The target was the sexual inducer glycoprotein of Volvox carteri.

Target sequence: SLLAVCLVFMAVGLCTGQIVDVKFPSCRCERELTPFAIKSAATQLTSRNPGVVNLYCFEIGIVNSGSGACYTEPASQNLSKVSVYAQAAQRDRLSAFGVLLAGAPVSNMTYLTPRWDSLNMTTISNLNFSKTQANGTRICLELFKPTTINEFCEREGASGSFCWVALFNDNNCVPPNSTVVISKRLCCPRFQSFLSP

Starting nanobody (VHH) sequence, numbered sequentially: EVQLVESGGGLVQPGGSLTLSCAASGSTFTFNAMAWYRQAPGKKRELVAGILKSGTTFYMDSVKGRFTISRDNAKNSVYLQMNSLRAEDTAVYYCAAYYAGPDSRTYWGQGTLVTVSS

This is the structural model for those sequences.
Amino acid sequence: SLLAVCLVFMAVGLCTGQIVDVKFPSCRCERELTPFAIKSAATQLTSRNPGVVNLYCFEIGIVNSGSGACYTEPASQNLSKVSVYAQAAQRDRLSAFGVLLAGAPVSNMTYLTPRWDSLNMTTISNLNFSKTQANGTRICLELFKPTTINEFCEREGASGSFCWVALFNDNNCVPPNSTVVISKRLCCPRFQSFLSP
Amino acid sequence: EVQLVESGGGLVQPGGSLTLSCAASGSTFTFNAMAWYRQAPGKKRELVAGILKSGTTFYMDSVKGRFTISRDNAKNSVYLQMNSLRAEDTAVYYCAAYYAGPDSRTYWGQGTLVTVSS
Repeated sequence: SLLAVCLVFMAVGLCTGQIVDVKFPSCRCERELTPFAIKSAATQLTSRNPGVVNLYCFEIGIVNSGSGACYTEPASQNLSKVSVYAQAAQRDRLSAFGVLLAGAPVSNMTYLTPRWDSLNMTTISNLNFSKTQANGTRICLELFKPTTINEFCEREGASGSFCWVALFNDNNCVPPNSTVVISKRLCCPRFQSFLSP
Repeated sequence: EVQLVESGGGLVQPGGSLTLSCAASGSTFTFNAMAWYRQAPGKKRELVAGILKSGTTFYMDSVKGRFTISRDNAKNSVYLQMNSLRAEDTAVYYCAAYYAGPDSRTYWGQGTLVTVSS
């Protein structure tokens, strides 16, 4: 039967074309678009301390048109928080987040102490960026050598050199199973950002 | 002002052992990472071993199993136990300390010479 054939193929891995939905971000929020996005091309920059740390940056872009509830939500007209999906075992490898405004050299980067909303979710909050402030701004990971983006970021088994990055319209992480009523629509679109070849 | 002072270098025969020490002074904070680097004549400075504030360690491949890095966070000091020394380990060894504060910077010692020779 068709069911028996698929079960045999699944046993040998031939029916594994299913997309695995990653468990990120682990907050109660809708993953629909807001005006903010992360560009698919991540970059590695030379840090101020190149013998000590690797520096990987994710660039924020602006979605100029959209119509969904998260896109039009008043709270989504500013960017509050950014999170990166990280392997729990690698948490101590992250020395800092960096914020690099559009057009600024690495020497002008603002360094922020990482916060962890969960074992796998490192976060920079209280950004309060308007669209103008966010556009072209890079959010950077400063990782102790020899740690690379492949070792740091959680991909739930996917190959490649990328991180999952989520952008939030709220500074808090309401637990995903919470039934608390919140008047703001909580929005947290997520993006893959790849270290380009 | 932050100063790093290395000690413990010297002449040792192949197969011998040395312990390098490095003490930081002039800081009121615990460094995020401390490390030992080395530079042989005519070569670039290379990371030998590092240790994070958490105690997590990492080593270059050629020293794994022979060298052990440790630190004392209260004293802002780092140590390198070097065993089974080889001629290829001959170099000036530098202590480094990294602080990820607002200006994020690395502090370096002046170096201590290790010579492995029969």

All structures and outcomes described here were predicted by computation, and none was measured.

## Mutant 1: positions 32 and 33

The N32->D, A33->L variant showed greatly improved predicted binding over the starting design. L33 kept the contact with target F144, probably covering the ring better than alanine, while D32 only grazed it. In CDR3, the G101 and P102 backbones gained hydrogen bonds to target R48, and Y98 gained one to target N49, which lost its bonds to the binder's S104 and T106 backbones. Both replacements were carried forward, their separate contributions unresolved.

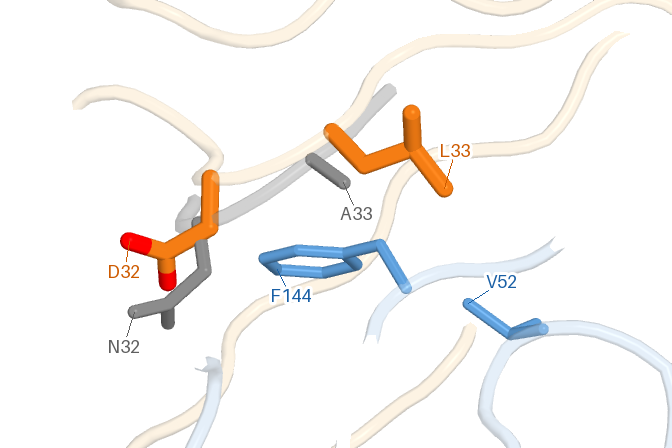
A33->L and N32->D with target V52 and F144, showing old side chains in gray, new ones in orange and target residues in blue. The close-ups each come from a single predicted structure, whose polar contacts are dashed; the text follows the consensus of the predictions, so the two can differ.

## Mutant 2: positions 29, 30 and 103

There was reason to expect that F29->S, T30->I and D103->N made binding much stronger than in the best design so far. Positions 29 and 30 made no consistent target contact before or after, and position 103 still only brushed target R48. Binder G101 gained a backbone-to-backbone hydrogen bond with target S95, but the replaced residues' own contacts did not explain the gain. All three replacements were kept.

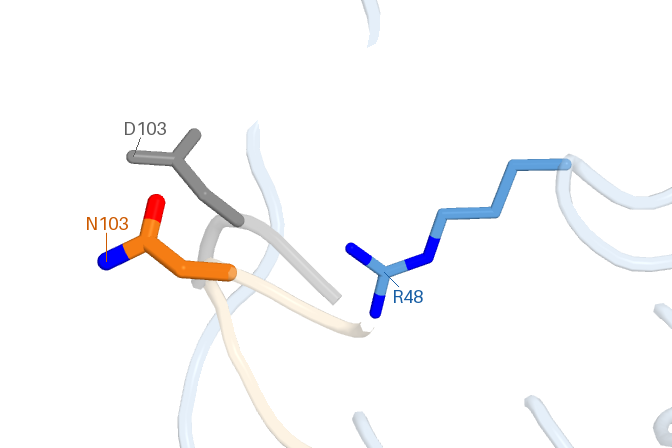
D103->N with target R48.

## Mutant 3: position 56

T56->R was predicted to weaken affinity sharply. Threonine had hydrogen-bonded to target D92. Arginine formed a salt bridge with that residue and bonded to the backbone of target A89, but also brought its positive charge near target R93. Repulsion and the loss of a short, well-placed hydroxyl may have outweighed the new bonds. T56 was retained.

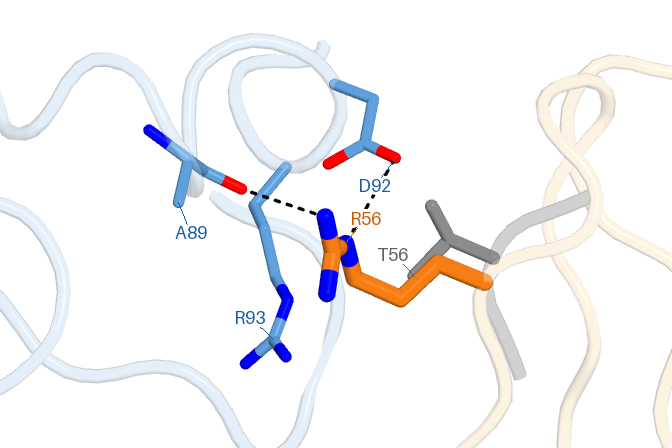
T56->R with target A89, D92 and R93.

## Mutant 4: position 98

Once Y98->M was in the sequence, predicted affinity was lower. Methionine still lay against target V52, V53 and F144 but lost tyrosine's packing and hydrogen bond with target N49. Binder S104 also lost its bonds to target R48 and N49. Hydrophobic contact alone seemed insufficient here, and Y98 stayed.

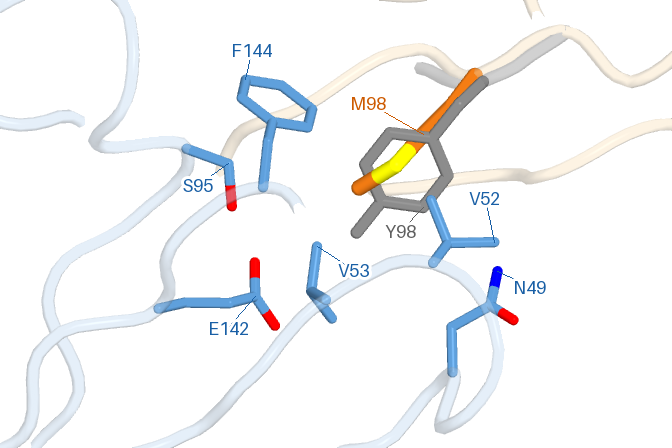
Y98->M with target N49, V52, V53, S95, E142 and F144.

## Mutant 5: positions 54, 100 and 102

The S54->Y, A100->N, P102->I variant showed greatly reduced predicted binding and was dropped. Previously, S54 had hydrogen-bonded to target D92, A100 had rested on target S95, and P102 had engaged target R48, Y111 and L112. The mutant could not be placed reliably on the target, so its contacts offered no explanation, and no single replacement could be blamed.

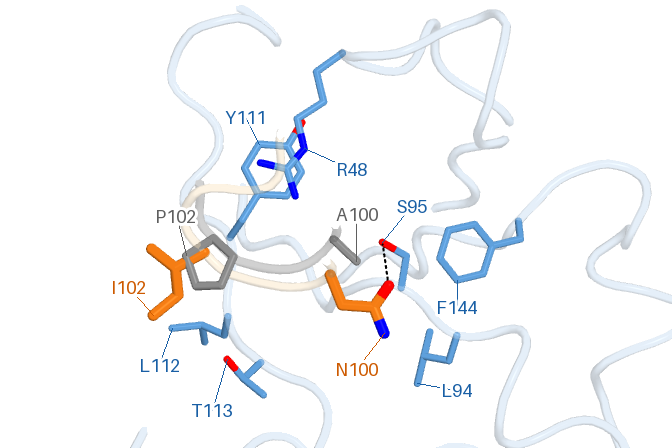
P102->I and A100->N with target R48, L94, S95, Y111, L112, T113 and F144.

## Mutant 6: position 58

F58->Y was expected to make binding weaker. Phenylalanine had packed against target R93 and P146. Tyrosine kept the P146 contact but left R93 for target K145, hydrogen-bonding to its backbone. The new bond apparently did not repay the lost packing or the cost of stripping water from a hydroxyl. F58 was kept.

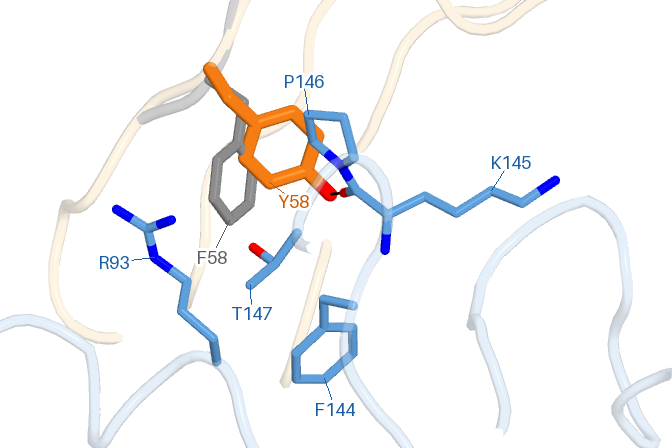
F58->Y with target R93, F144, K145, P146 and T147.

## Mutant 7: position 100

A100->K left predicted affinity about as it was. Lysine preserved alanine's contact with target S95 and also reached target F144, as did binder F58. The position evidently had room for a long, flexible side chain, but the extra contact brought no clear benefit and lysine was not adopted.

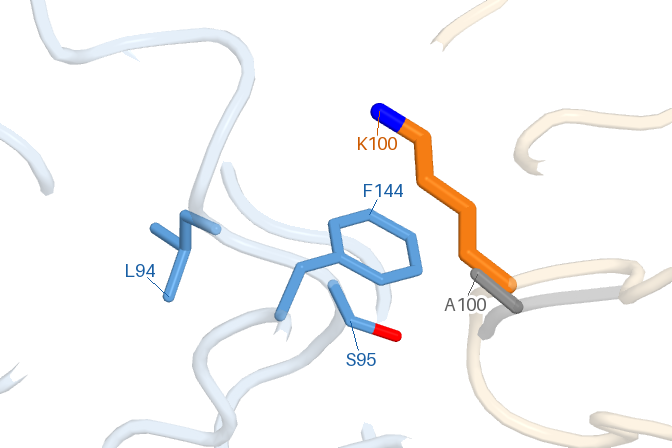
A100->K with target L94, S95 and F144.

## Mutant 8: position 103

With N103->D in the sequence, computed affinity was essentially unchanged. Both residues only skimmed target R48, so the restored negative charge found no steady partner. This reversal suggested that the gain in mutant 2 had come mainly from F29->S, T30->I or both. N103 remained.

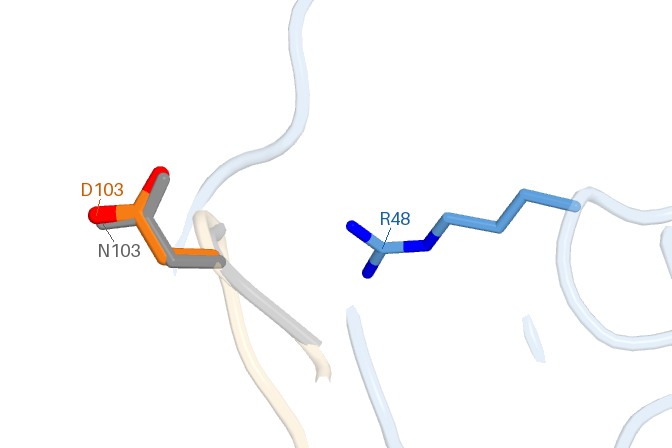
N103->D with target R48.

## Mutant 9: positions 52 and 98

The L52->I, Y98->K variant showed reduced binding in the prediction. Isoleucine stayed on target D92 but exchanged target F144 for R93. Lysine lost tyrosine's contacts with target N49, V52, V53 and F144 and placed a like charge near target R48. Poorer coverage of F144 and repulsion were both plausible causes, and neither replacement was kept.

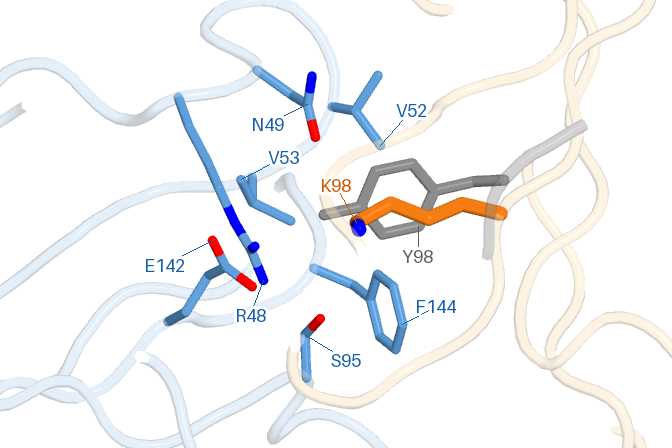
Y98->K with target R48, N49, V52, V53, S95, E142 and F144.

## Mutant 10: positions 57, 98 and 100

There was reason to expect that T57->P, Y98->R and A100->F together made binding much weaker. T57 had made no lasting target contact, whereas Y98 had covered the patch around target V52 and A100 had met target S95. No dependable binding arrangement emerged, so the cause remained uncertain, although removing the Y98 ring or straining CDR2 with proline could have contributed. The set was discarded.

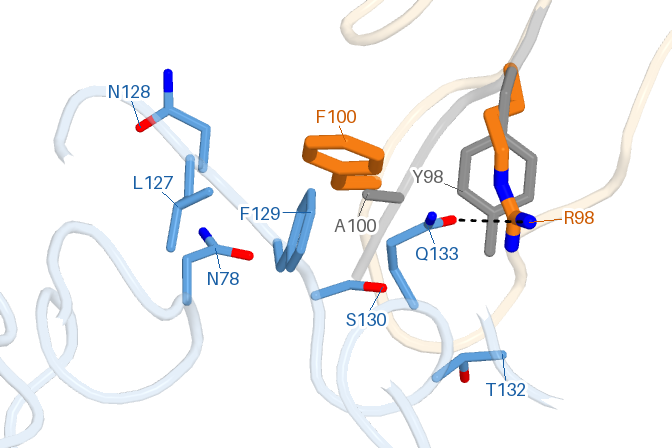
Y98->R and A100->F, with the old binder laid onto the new pose, beside target N78, L127, N128, F129, S130, T132 and Q133.

## Mutant 11: positions 56 and 104

T56->H with S104->T greatly weakened modelled affinity. Histidine gave up the hydrogen bond to target D92 for one to target R93. T104 leaned on target R48 but lacked serine's bonds to target R48 and N49. Either loss could have mattered, the first echoing mutant 3, and the pair was not carried forward.

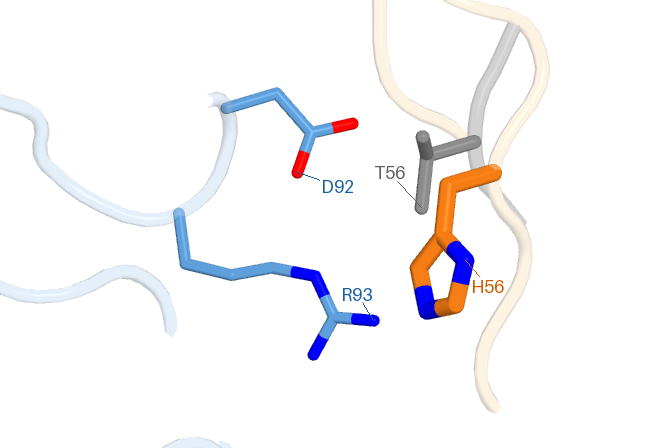
T56->H with target D92 and R93.

## Mutant 12: position 101

Once G101->I was introduced, predicted affinity was far lower. The glycine backbone had hydrogen-bonded to target R48 and the backbone of target S95. Isoleucine lost both bonds and lay against target Y111, while binder Y98 lost its bond to target N49. Although the binder's A100 backbone picked up R48, the branched side chain probably distorted the loop. G101 was retained.

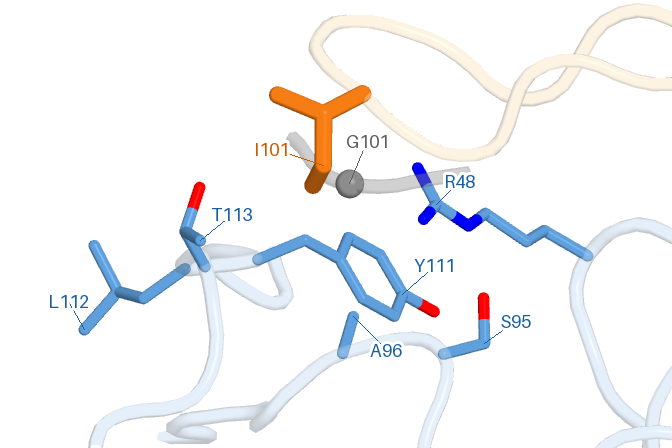
G101->I with target R48, S95, A96, Y111, L112 and T113.

## Mutant 13: position 98

The Y98->F variant showed reduced predicted binding. Phenylalanine preserved the packing against target N49, V52, V53 and F144, and only the hydrogen bond to N49 disappeared. This implied that the tyrosine hydroxyl itself contributed, in agreement with mutant 4. Y98 was kept.

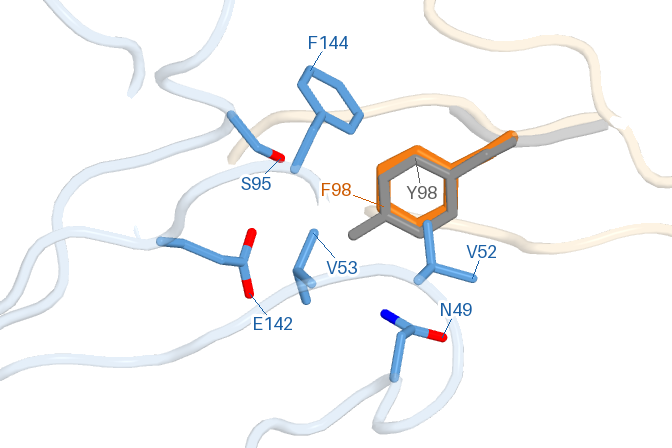
Y98->F with target N49, V52, V53, S95, E142 and F144.

## Mutant 14: positions 29, 33 and 103

S29->F, L33->G and N103->D were expected to make binding far weaker and were not adopted. The modelled complex was too uncertain for its contacts to be read. Glycine removed the side chain that had covered target F144, a plausible cause, but an indirect effect of S29->F could not be excluded. N103->D alone had been neutral.

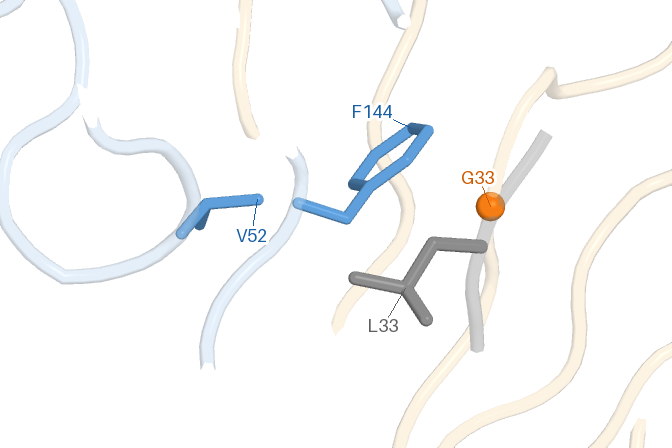
L33->G with target V52 and F144.

## Mutant 15: position 33

L33->Y left computed affinity roughly level with the best design so far. Tyrosine still met target F144, added target V52 and hydrogen-bonded to the backbone of target K145. Losses elsewhere, including the backbone bond between binder G101 and target S95, may have offset these gains. L33 stayed.

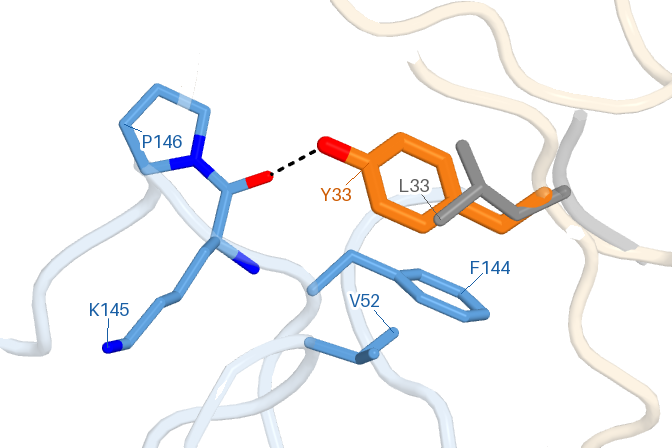
L33->Y with target V52, F144, K145 and P146.

## Mutant 16: positions 32, 52 and 58

Once D32->V, L52->T and F58->Y were in place, predicted affinity was much lower. V32 made firmer contact with target F144, but T52 lost target D92 and Y58 lost target R93. The hydrogen bonds from binder Y98 to target N49 and from binder G101 to target R48 also disappeared. F58->Y had been unfavorable alone and probably explained part of the drop. None was kept.

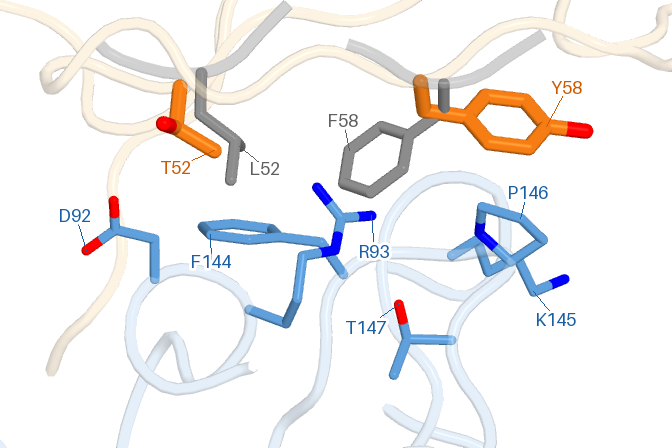
F58->Y and L52->T with target D92, R93, F144, K145, P146 and T147.

## Mutant 17: position 101

The G101->Q variant showed greatly reduced modelled binding. Glutamine spread over target Y111, L112 and T113 and bonded to the Y111 backbone, but glycine's backbone bonds to target R48 and S95 were lost, as was the bond from binder P102 to R48. Polar and hydrophobic side chains had now fared alike, suggesting that the loop depended on glycine's small size or backbone freedom. G101 remained.

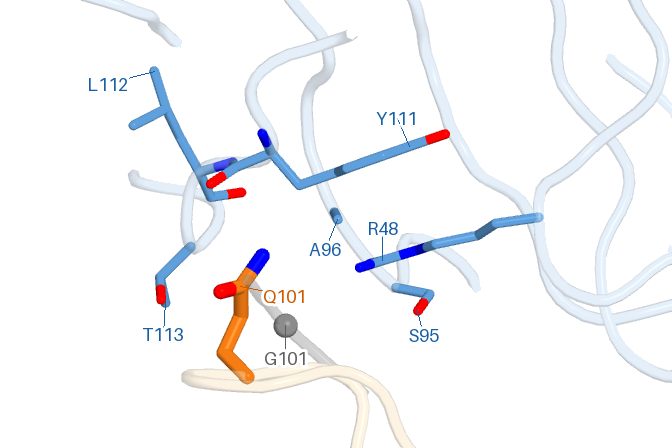
G101->Q with target R48, S95, A96, Y111, L112 and T113.

## Mutant 18: position 106

There was reason to expect that T106->V made binding slightly stronger. Threonine had hydrogen-bonded to target N49, whereas the similarly shaped valine made only glancing contact with target N49 and V52. The bond seemed dispensable, perhaps because binder Y98 and S104 also engaged N49, but the contacts did not clearly explain the small gain. V106 was carried forward.

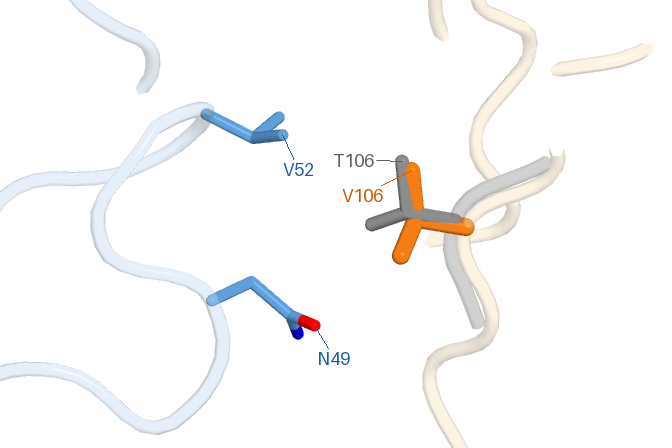
T106->V with target N49 and V52.

## Mutant 19: position 100

A100->T weakened predicted affinity. Where alanine had simply rested on target S95, threonine formed hydrogen bonds with it, including to its backbone. However, binder G101 lost its own bond to that backbone, and binder P102 lost its packing against target Y111 and L112. Since lysine had been tolerated, branching or competition for S95 was a likelier cause than size. A100 was retained.

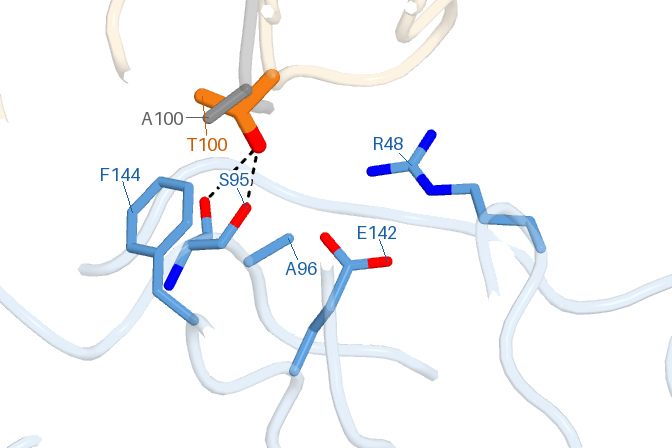
A100->T with target R48, S95, A96, E142 and F144.

## Final design and target preferences

The best design overall was mutant 18, carrying F29->S, T30->I, N32->D, A33->L, D103->N and T106->V. Its predicted binding was far stronger than that of the starting design, and its interface was modelled with confidence.

Final sequence: EVQLVESGGGLVQPGGSLTLSCAASGSTSIFDLMAWYRQAPGKKRELVAGILKSGTTFYMDSVKGRFTISRDNAKNSVYLQMNSLRAEDTAVYYCAAYYAGPNSRVYWGQGTLVTVSS

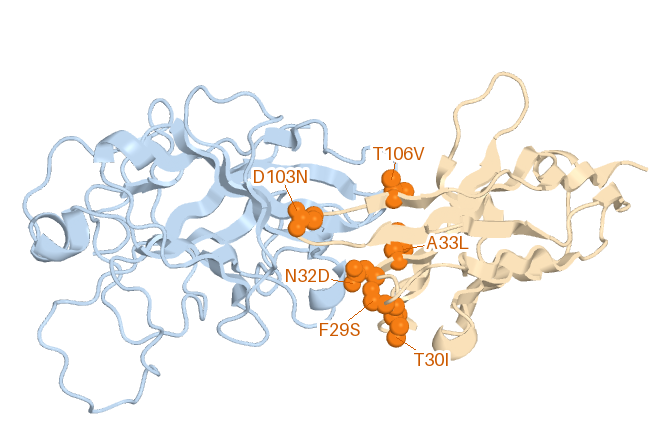
The whole final complex, with the target in pale blue, the binder in pale orange and side chains that differ from the start as orange spheres.

The predictions favored hydrophobic cover for target F144, supplied by binder L33, L52 and Y98. Leucine and tyrosine served about equally at position 33. Position 98 did best with tyrosine, whose ring also covered target V52 and V53 while its hydroxyl reached target N49. In CDR2, the favored arrangement placed the short hydroxyl side chains of S54 and T56 on target D92, and F58 against target R93 and P146.

In CDR3, the predictions favored glycine at 101, with its backbone bonded to target R48 and S95, and accepted alanine or lysine at 100. P102 lay along target Y111 to T113 and S104 bonded to target R48 and N49, although these two binder residues, like L52 and S54, were never replaced alone. Valine was marginally preferred at 106.

The predictions disfavored larger residues at binder position 101, threonine at 100, tyrosine at 58, and designs that put positive charge close to target R48 or R93. New hydrogen bonds or salt bridges generally brought no predicted benefit when they displaced established contacts.